Side-chain variants of a nanobody against a DUF1722 domain-containing protein

The target was a DUF1722 domain-containing protein from Lactobacillales, or possibly one domain of it: MSDASLKTYQKQWAYQKYWVMAHSQQHYNALRELFKGNQWSEEKVLTFHCLIEEAQAIPPTVKSLRTAYQHVWGYFKKVASQEEKDHFKDLDAQLETKSEEMLCFLQEMTAHYQPSYLLSCRLITKGP

The starting binder was a nanobody (VHH): EVQLVESGGGLVQPGGSLTLSCAASGSVSGILTMAWYRQAPGKKRELVAGITEGGRTKYMDSVKGRFTISRDNAKNSVYLQMNSLRAEDTAVYYCAASQLRGHSLLKYWGQGTLVTVSS

Computed backbone of the complex, before any changes:
């Protein structure tokens, strides 16, 4: 197994990590652990795909969405205006009914502040 | 705990065929992948083929086109059809499974079944 395979899957994981978190904390933790240890392997490639496919089959919950959106919000904490911070808190408190509005807001924040990771990540570009 | 039991190993002539079977029992909920590894004398154990719950497969290059992995999720079983066998396929073949349990990935191994390809 080459370094090129590891780098490919590290990029795929980075792309998907908050999307996975929105679906399942269990699968997020397993995927993060998959990249720990001393050796990348063909078996880990297979396990990676299986974990992603399982996460796709699990509908997001309010709890898992909240966790994922709070991690995304971390990119804006130091740059956001007080009005933007208050809006995030309001949407977070009402996430059961405002999850689509939260995604829209975080997409707008991403377009405005241009954090490089969020511009291309799965959760923000494609939704939960 | 998951237990894996292999069967189907034996002596076969070059060019012959053999089917390996592996059944998982015990706490089988959450099994993600099942796989066949092999270890020849003096060599490291290596992945031969693997299969996910959803049917995605992966094969080592030297067995592509000759070996086929399949899985019966209802029986928690995995199979390896080995065709056009060569002397270099001689090894102990091990069934393996990975399981997501809580937030941890667990790995299980069978005891192995010997495949000998000899004239």
């Amino acid at each position: 197994m080459s370094d090129a395979s590891l780098k490919t899957y590290q990029k795929q994981w980075a792309y998907q990590k908050y999307w996975v978190m929105a679906h399942s904390q269990q699968h997020y933790n397993a995927l993060r652990e998959l990249f720990k240890g001393n050796q990348w392997s063909e078996e880990k490639v297979l396990t990676f795909h299986c974990l992603i496919e399982e996460a796709q089959a699990i509908p997001p919950t309010v709890k898992s969405l909240r966790t994922a959106y709070q991690h995304v919000w971390g990119y804006f904490k130091k740059v956001a205006s007080q009005e933007e911070k208050d809006h995030f808190k309001d949407l977070d408190a009402q996430l059961e009914t405002k999850s689509e509005e939260m995604l829209c807001f975080l997409q707008e924040m991403t377009a405005h502040y241009q954090p490089s990771y969020l511009l291309s990540c799965r959760l923000i570009t494609k939704g939960p | 705990e998951v237990q894996l039991v292999e069967s189907g190993g034996g002596l076969v002539q070059p060019g012959g065929s053999l089917t390996l079977s592996c059944a998982a029992s015990g706490s089988v909920s959450g099994i993600l992948t099942m796989a066949w590894y092999r270890q020849a004398p003096g060599k490291k154990r290596e992945l031969v083929a693997g299969i996910t719950e959803g049917g995605r497969t992966k094969y080592m290059d030297s067995v592509k086109g000759r070996f086929t992995i399949s899985r019966d999720n209802a029986k928690n079983s995995v199979y390896l059809q080995m065709n056009s066998l060569r002397a270099e396929d001689t090894a102990v073949y091990y069934c393996a499974a990975s399981q997501l349990r809580g937030h941890s990935l667990l790995k299980y191994w069978g005891q192995g079944t010997l495949v000998t390809v000899s004239s």

The site was a largely helical surface, where target Leu46, Cys50 and Leu51 offered nonpolar contacts between two acidic pairs, Glu42 and Glu43 at one end and Glu53 and Glu54 at the other. The binder's CDR3 loop also reached target Gln26, His27, Asn29 and Ala30. All structures and outcomes described here were computed, and none was measured. Numbering is sequential along each chain and follows no antibody scheme. Each trial was compared with the baseline, the best design up to that point.

Trial 1 made the edit Arg56Asp in CDR2, where the arginine lay against target Leu46 and His49 and formed a salt bridge with target Glu53. The edit was computed to be strongly unfavorable. No reliable pose emerged, perhaps because aspartate offered little packing surface and brought a negative charge toward that glutamate.

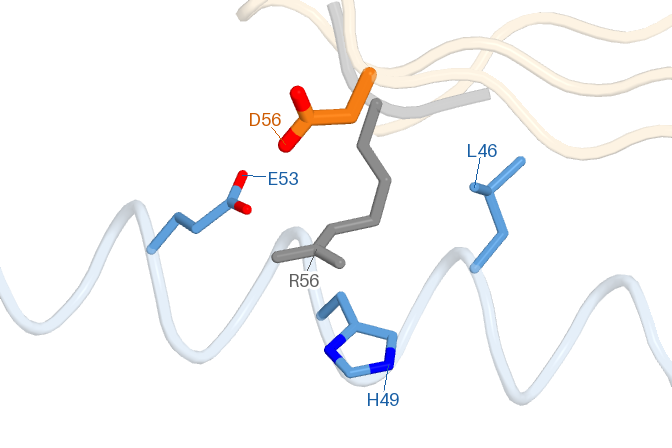
Arg56Asp overlaid on the earlier design's pose, with the old side chain in gray, the new one in orange, and target Leu46, His49 and Glu53 in blue. Each close-up shows one of several predicted models, with close polar atoms joined by dashes; the text goes by what most predictions agree on, which may be fewer bonds.

Trial 2, Lys58Arg, altered a framework lysine that touched target Val45 and Leu46 and paired with target Glu42. It was computed to be unfavorable, and the variant could not be placed with confidence. The charge was conserved, and the contacts did not explain the result.

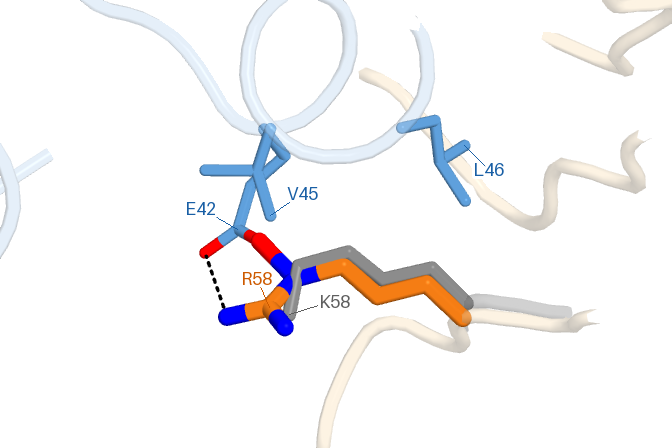
Lys58Arg beside target Glu42, Val45 and Leu46.

In trial 3, Glu53Arg replaced a CDR2 glutamate that sat close to target Glu54. This edit was computed to be favorable and was carried forward. The arginine formed a salt bridge with Glu54, probably turning repulsion into attraction. Nearby, binder Thr33 gained contact with target Cys50, while binder Arg56 lost its packing against target Leu46.

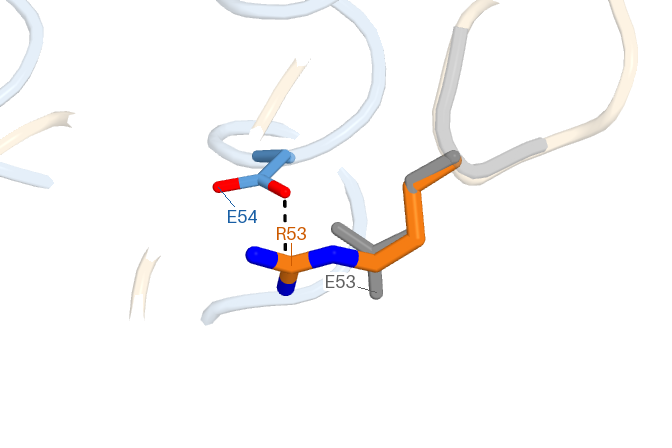
The binder's Glu53Arg edit with target Glu54.

Trial 4 introduced Leu32Trp in CDR1, where the leucine rested against target Cys50, Leu51 and Glu54. The computed effect was strongly unfavorable. The binding mode became uncertain, suggesting that the large indole ring did not fit the space leucine had occupied.

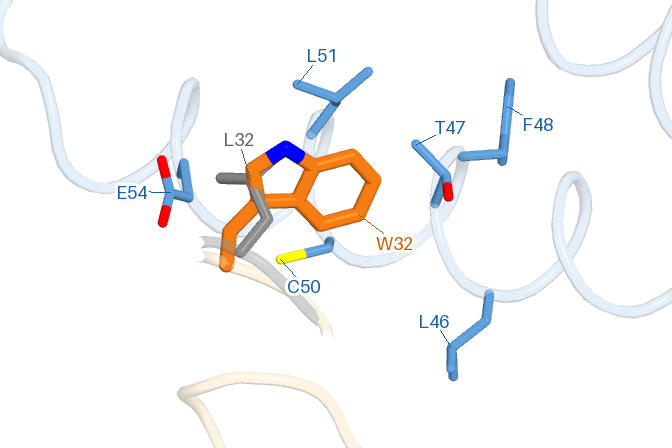
Leu32Trp overlaid on the earlier design's pose, among target residues including Cys50, Leu51 and Glu54.

Trial 5, Lys58Ser, shortened the framework side chain that lay along target Glu42 and formed a salt bridge with it. The change was computed to be unfavorable. Serine only grazed target Glu42 and Leu46, so the lost reach or charge may have mattered, at least in this baseline.

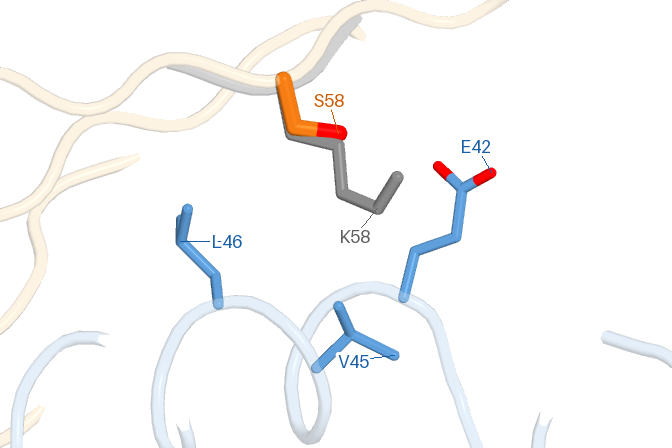
Lys58Ser with target Glu42, Val45 and Leu46.

Trial 6 applied Leu32His to the CDR1 residue contacting target Cys50, Leu51 and Glu54. It was computed to be strongly unfavorable and gave no dependable pose. Both histidine and tryptophan put a rigid, flat ring in place of a branched aliphatic chain, whose shape and nonpolar character probably suited this patch better.

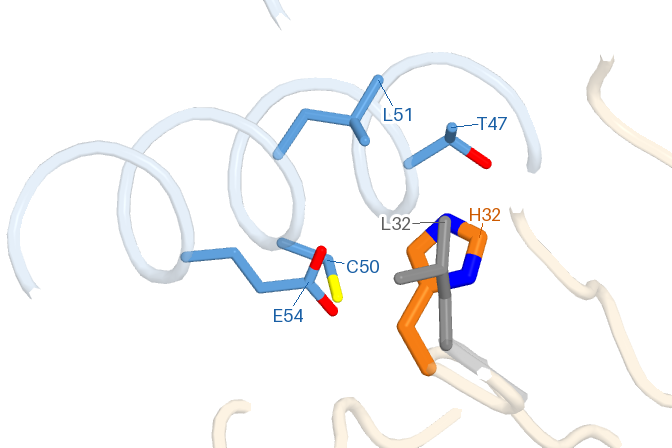
Leu32His with target Thr47, Cys50, Leu51 and Glu54.

In trial 7, His103Phe changed a CDR3 residue that leaned on target Asn29. The outcome was computed to be strongly unfavorable, with no well-defined placement of the binder. A larger, wholly nonpolar ring may have been a poor neighbor for the asparagine's amide.

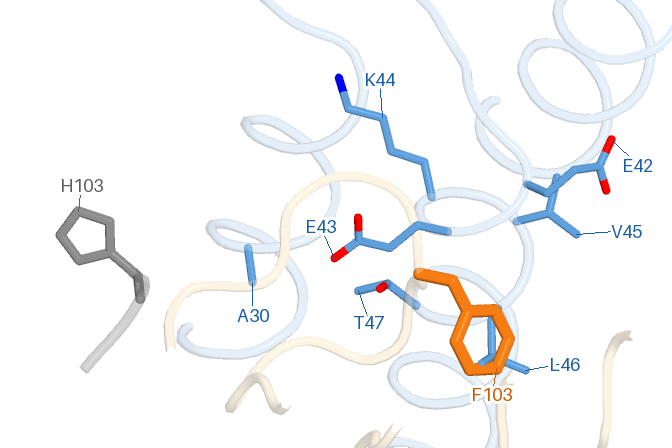
His103Phe overlaid on the earlier design's pose, with target Ala30 and the stretch from Glu42 to Thr47.

Trial 8, His103Ser, replaced the same histidine beside target Asn29. Computed to be favorable, it became part of the baseline. Serine kept the contact with Asn29, and the contrast with phenylalanine suggested that a small polar side chain was easier to accommodate there.

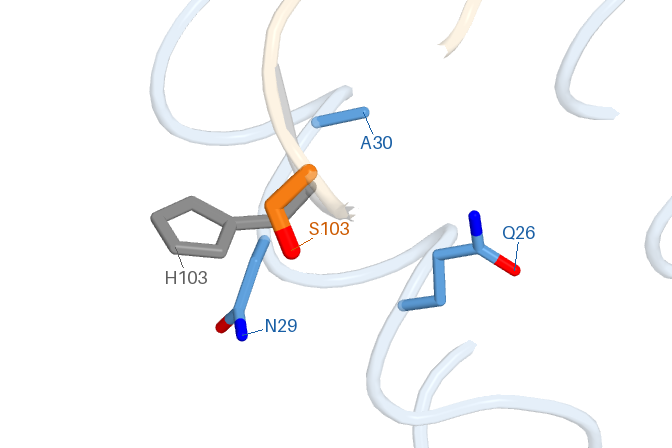
His103Ser with target Gln26, Asn29 and Ala30.

Trial 9 made the edit Arg56Phe in CDR2, where arginine touched target His49 and paired with target Glu53. The effect was computed to be neutral, and arginine stayed. Phenylalanine gave up the salt bridge but lay against target Leu46 and His49, and the backbone of binder Gly54 gained a hydrogen bond to target Glu53. Binder Leu32 also picked up target Glu54, while the packing of binder Lys58 moved from target Glu42 to Val45. These contacts may have offset the lost ion pair, implying that the trouble with aspartate went beyond removing a positive charge.

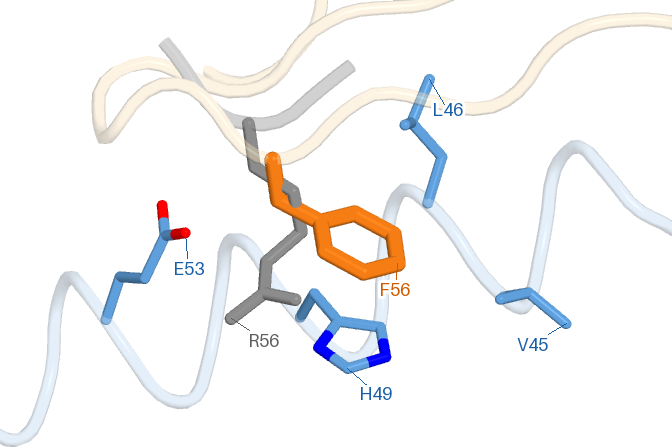
Arg56Phe with target Val45, Leu46, His49 and Glu53.

In trial 10, Leu105Asp replaced a CDR3 leucine nestled against target Leu34 and Thr47. It was computed to be strongly unfavorable. Aspartate made only a marginal contact with Thr47. The likely costs were the loss of nonpolar packing and the placement of a charge where it had no partner.

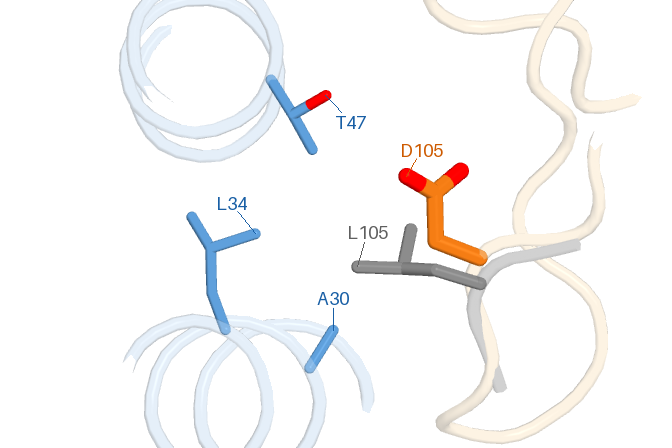
Leu105Asp with target Ala30, Leu34 and Thr47.

Trial 11, Arg53Tyr, exchanged the CDR2 arginine that formed a salt bridge with target Glu54. The exchange was computed to be unfavorable. Tyrosine merely brushed target Cys50 and Glu54. As arginine had outranked both an acidic and an uncharged residue here, its positive charge was probably what counted.

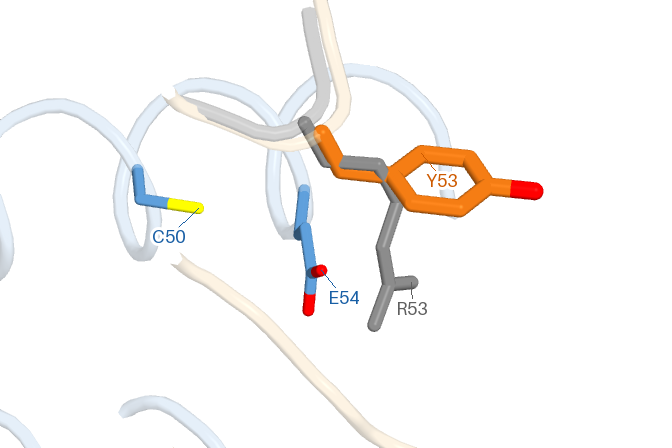
Arg53Tyr with target Cys50 and Glu54.

Trial 12 introduced Thr52Phe in CDR2, where threonine sat against target Leu46 and Cys50. The computed result was strongly unfavorable, and no credible pose was obtained. This central position may have lacked room for a phenyl ring.

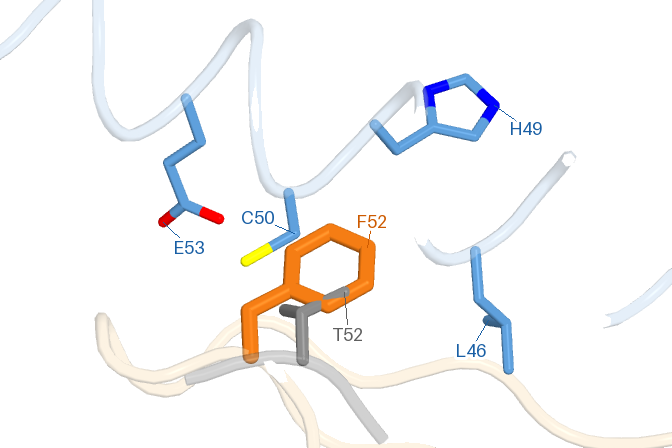
Thr52Phe with target Leu46, His49, Cys50 and Glu53.

In trial 13, Ile51Leu altered a CDR2 residue that scarcely reached target Leu46. It was computed to make no appreciable difference and was not kept. Leucine was equally peripheral, which probably explained the tolerance. Elsewhere, binder Arg56 regained target Leu46, while binder Leu100 lost its packing against target His27.

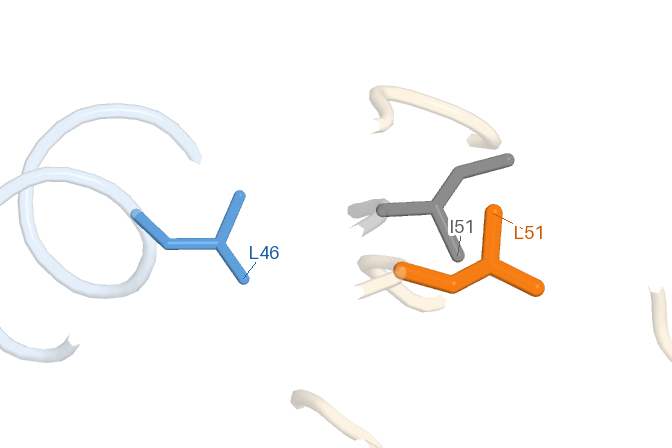
Ile51Leu beside target Leu46.

Trial 14 made the edit Ser98Val in CDR3, where serine had only glancing contact with target Glu43 and Thr47. This was computed to be strongly favorable, and the variant became the baseline. Valine settled against Glu43. Its branched side chain may have filled a gap beside the glutamate's methylene groups or steadied the loop, although the new contact alone did not clearly account for so large a gain.

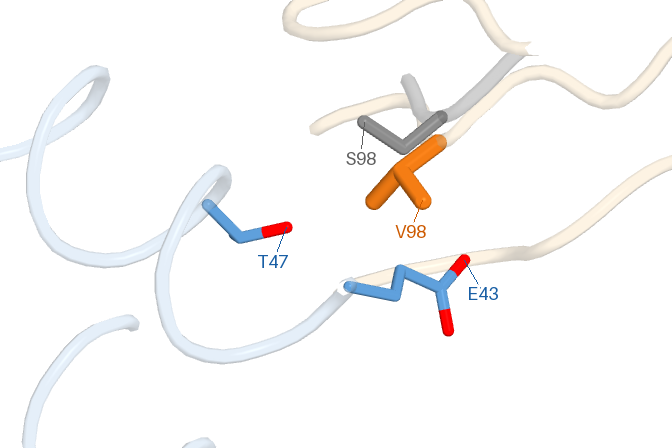
Ser98Val with target Glu43 and Thr47.

Trial 15 repeated Lys58Arg, with the framework lysine still touching target Glu42 and paired with its charge. This time the edit was computed to be neutral, and lysine was retained. Arginine preserved the salt bridge and lay against target Val45 and Leu46. The difference from trial 2 suggested a dependence on the surrounding sequence, but could not be assigned to any one intervening edit.

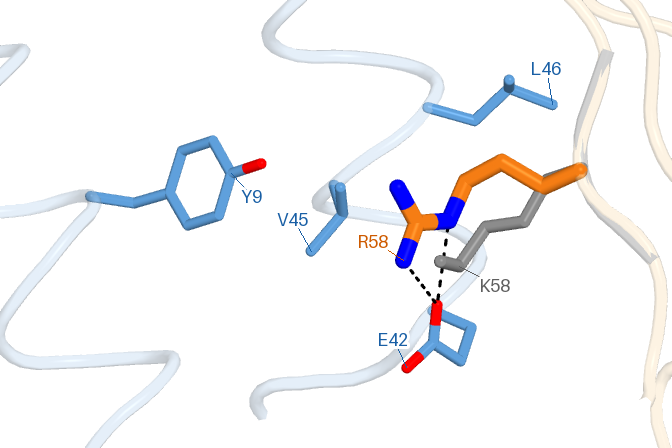
Lys58Arg with target Tyr9, Glu42, Val45 and Leu46.

Trial 16, Lys58Asn, put an amide in place of the same lysine paired with target Glu42. The computed effect was again neutral, leaving the baseline unchanged. Asparagine hardly reached target Glu42 or Leu46, so the salt bridge appeared dispensable in this design. The contacts did not explain why serine had fared worse in an earlier baseline.

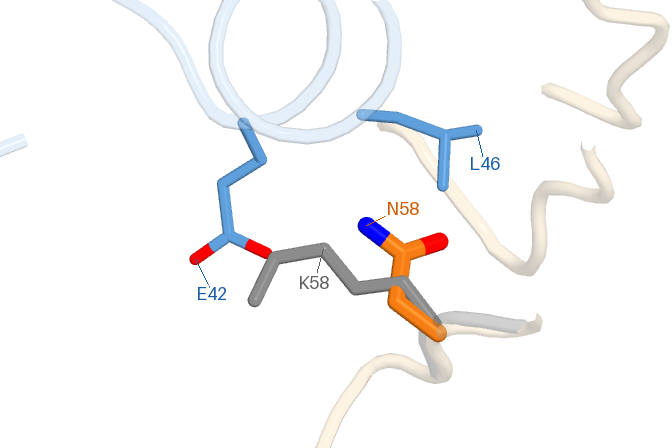
Lys58Asn with target Glu42 and Leu46.

In trial 17, Lys107Tyr replaced a CDR3 lysine that rested on target Glu43 and formed a salt bridge with it. The edit was computed to be neither favorable nor unfavorable and was not adopted. Tyrosine only skimmed target Leu34 and Glu43. The ion pair may have contributed little, as is common when water competes for both charges.

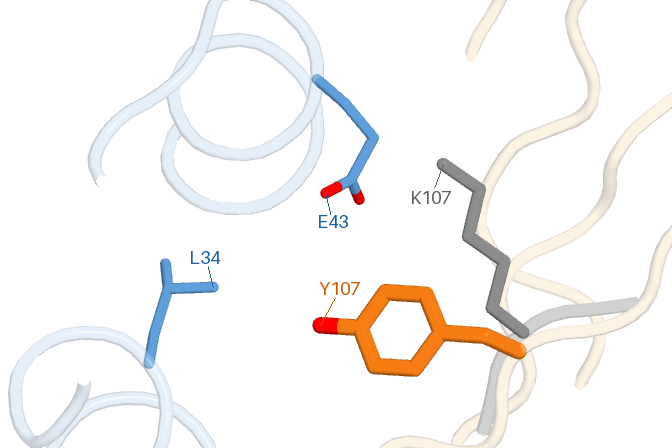
Lys107Tyr with target Leu34 and Glu43.

The best design overall carried Glu53Arg/Ser98Val/His103Ser and was computed to be far more favorable than the start, with a confidently predicted interface. Its sequence was: EVQLVESGGGLVQPGGSLTLSCAASGSVSGILTMAWYRQAPGKKRELVAGITRGGRTKYMDSVKGRFTISRDNAKNSVYLQMNSLRAEDTAVYYCAAVQLRGSSLLKYWGQGTLVTVSS

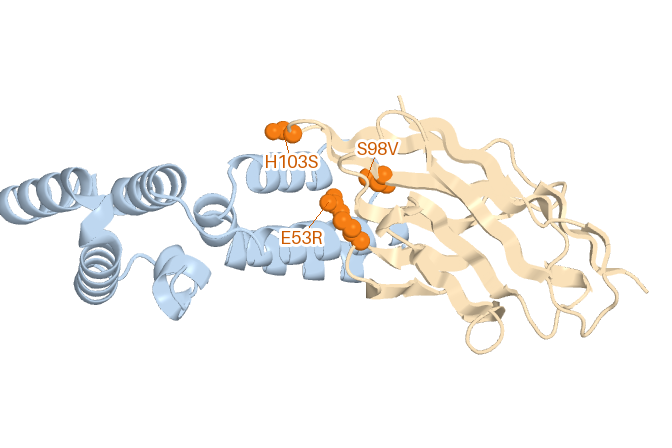
The whole final complex, with the target in pale blue, the binder in pale orange, and the side chains that differ from the start as orange spheres.

Against this target, the predictions favored a binder with modestly sized side chains at the center of the interface. Binder Leu32 covered target Cys50 and Leu51, binder Thr52 met target Leu46 and Cys50, and binder Leu105 lay against target Ala30, Leu34 and Thr47. In CDR3, valine was much preferred to serine at position 98, against target Glu43. Position 103 favored a small polar residue, and its serine hydrogen-bonded to target Asn29 in the final model. Binder Thr33, Leu47, Leu100 and Gly102 also made contacts but were not varied.

At the acidic ends of the site, the predictions most clearly favored positive charge at binder position 53, opposite target Glu54. Other salt bridges were more negotiable: binder position 56 accepted arginine or phenylalanine, position 107 accepted lysine or tyrosine, and position 58 tolerated arginine or asparagine in the final baseline, although nothing improved on lysine. The predictions argued against tryptophan or histidine at binder position 32, a bulky phenyl ring at 52 or 103, and aspartate at 56 or 105.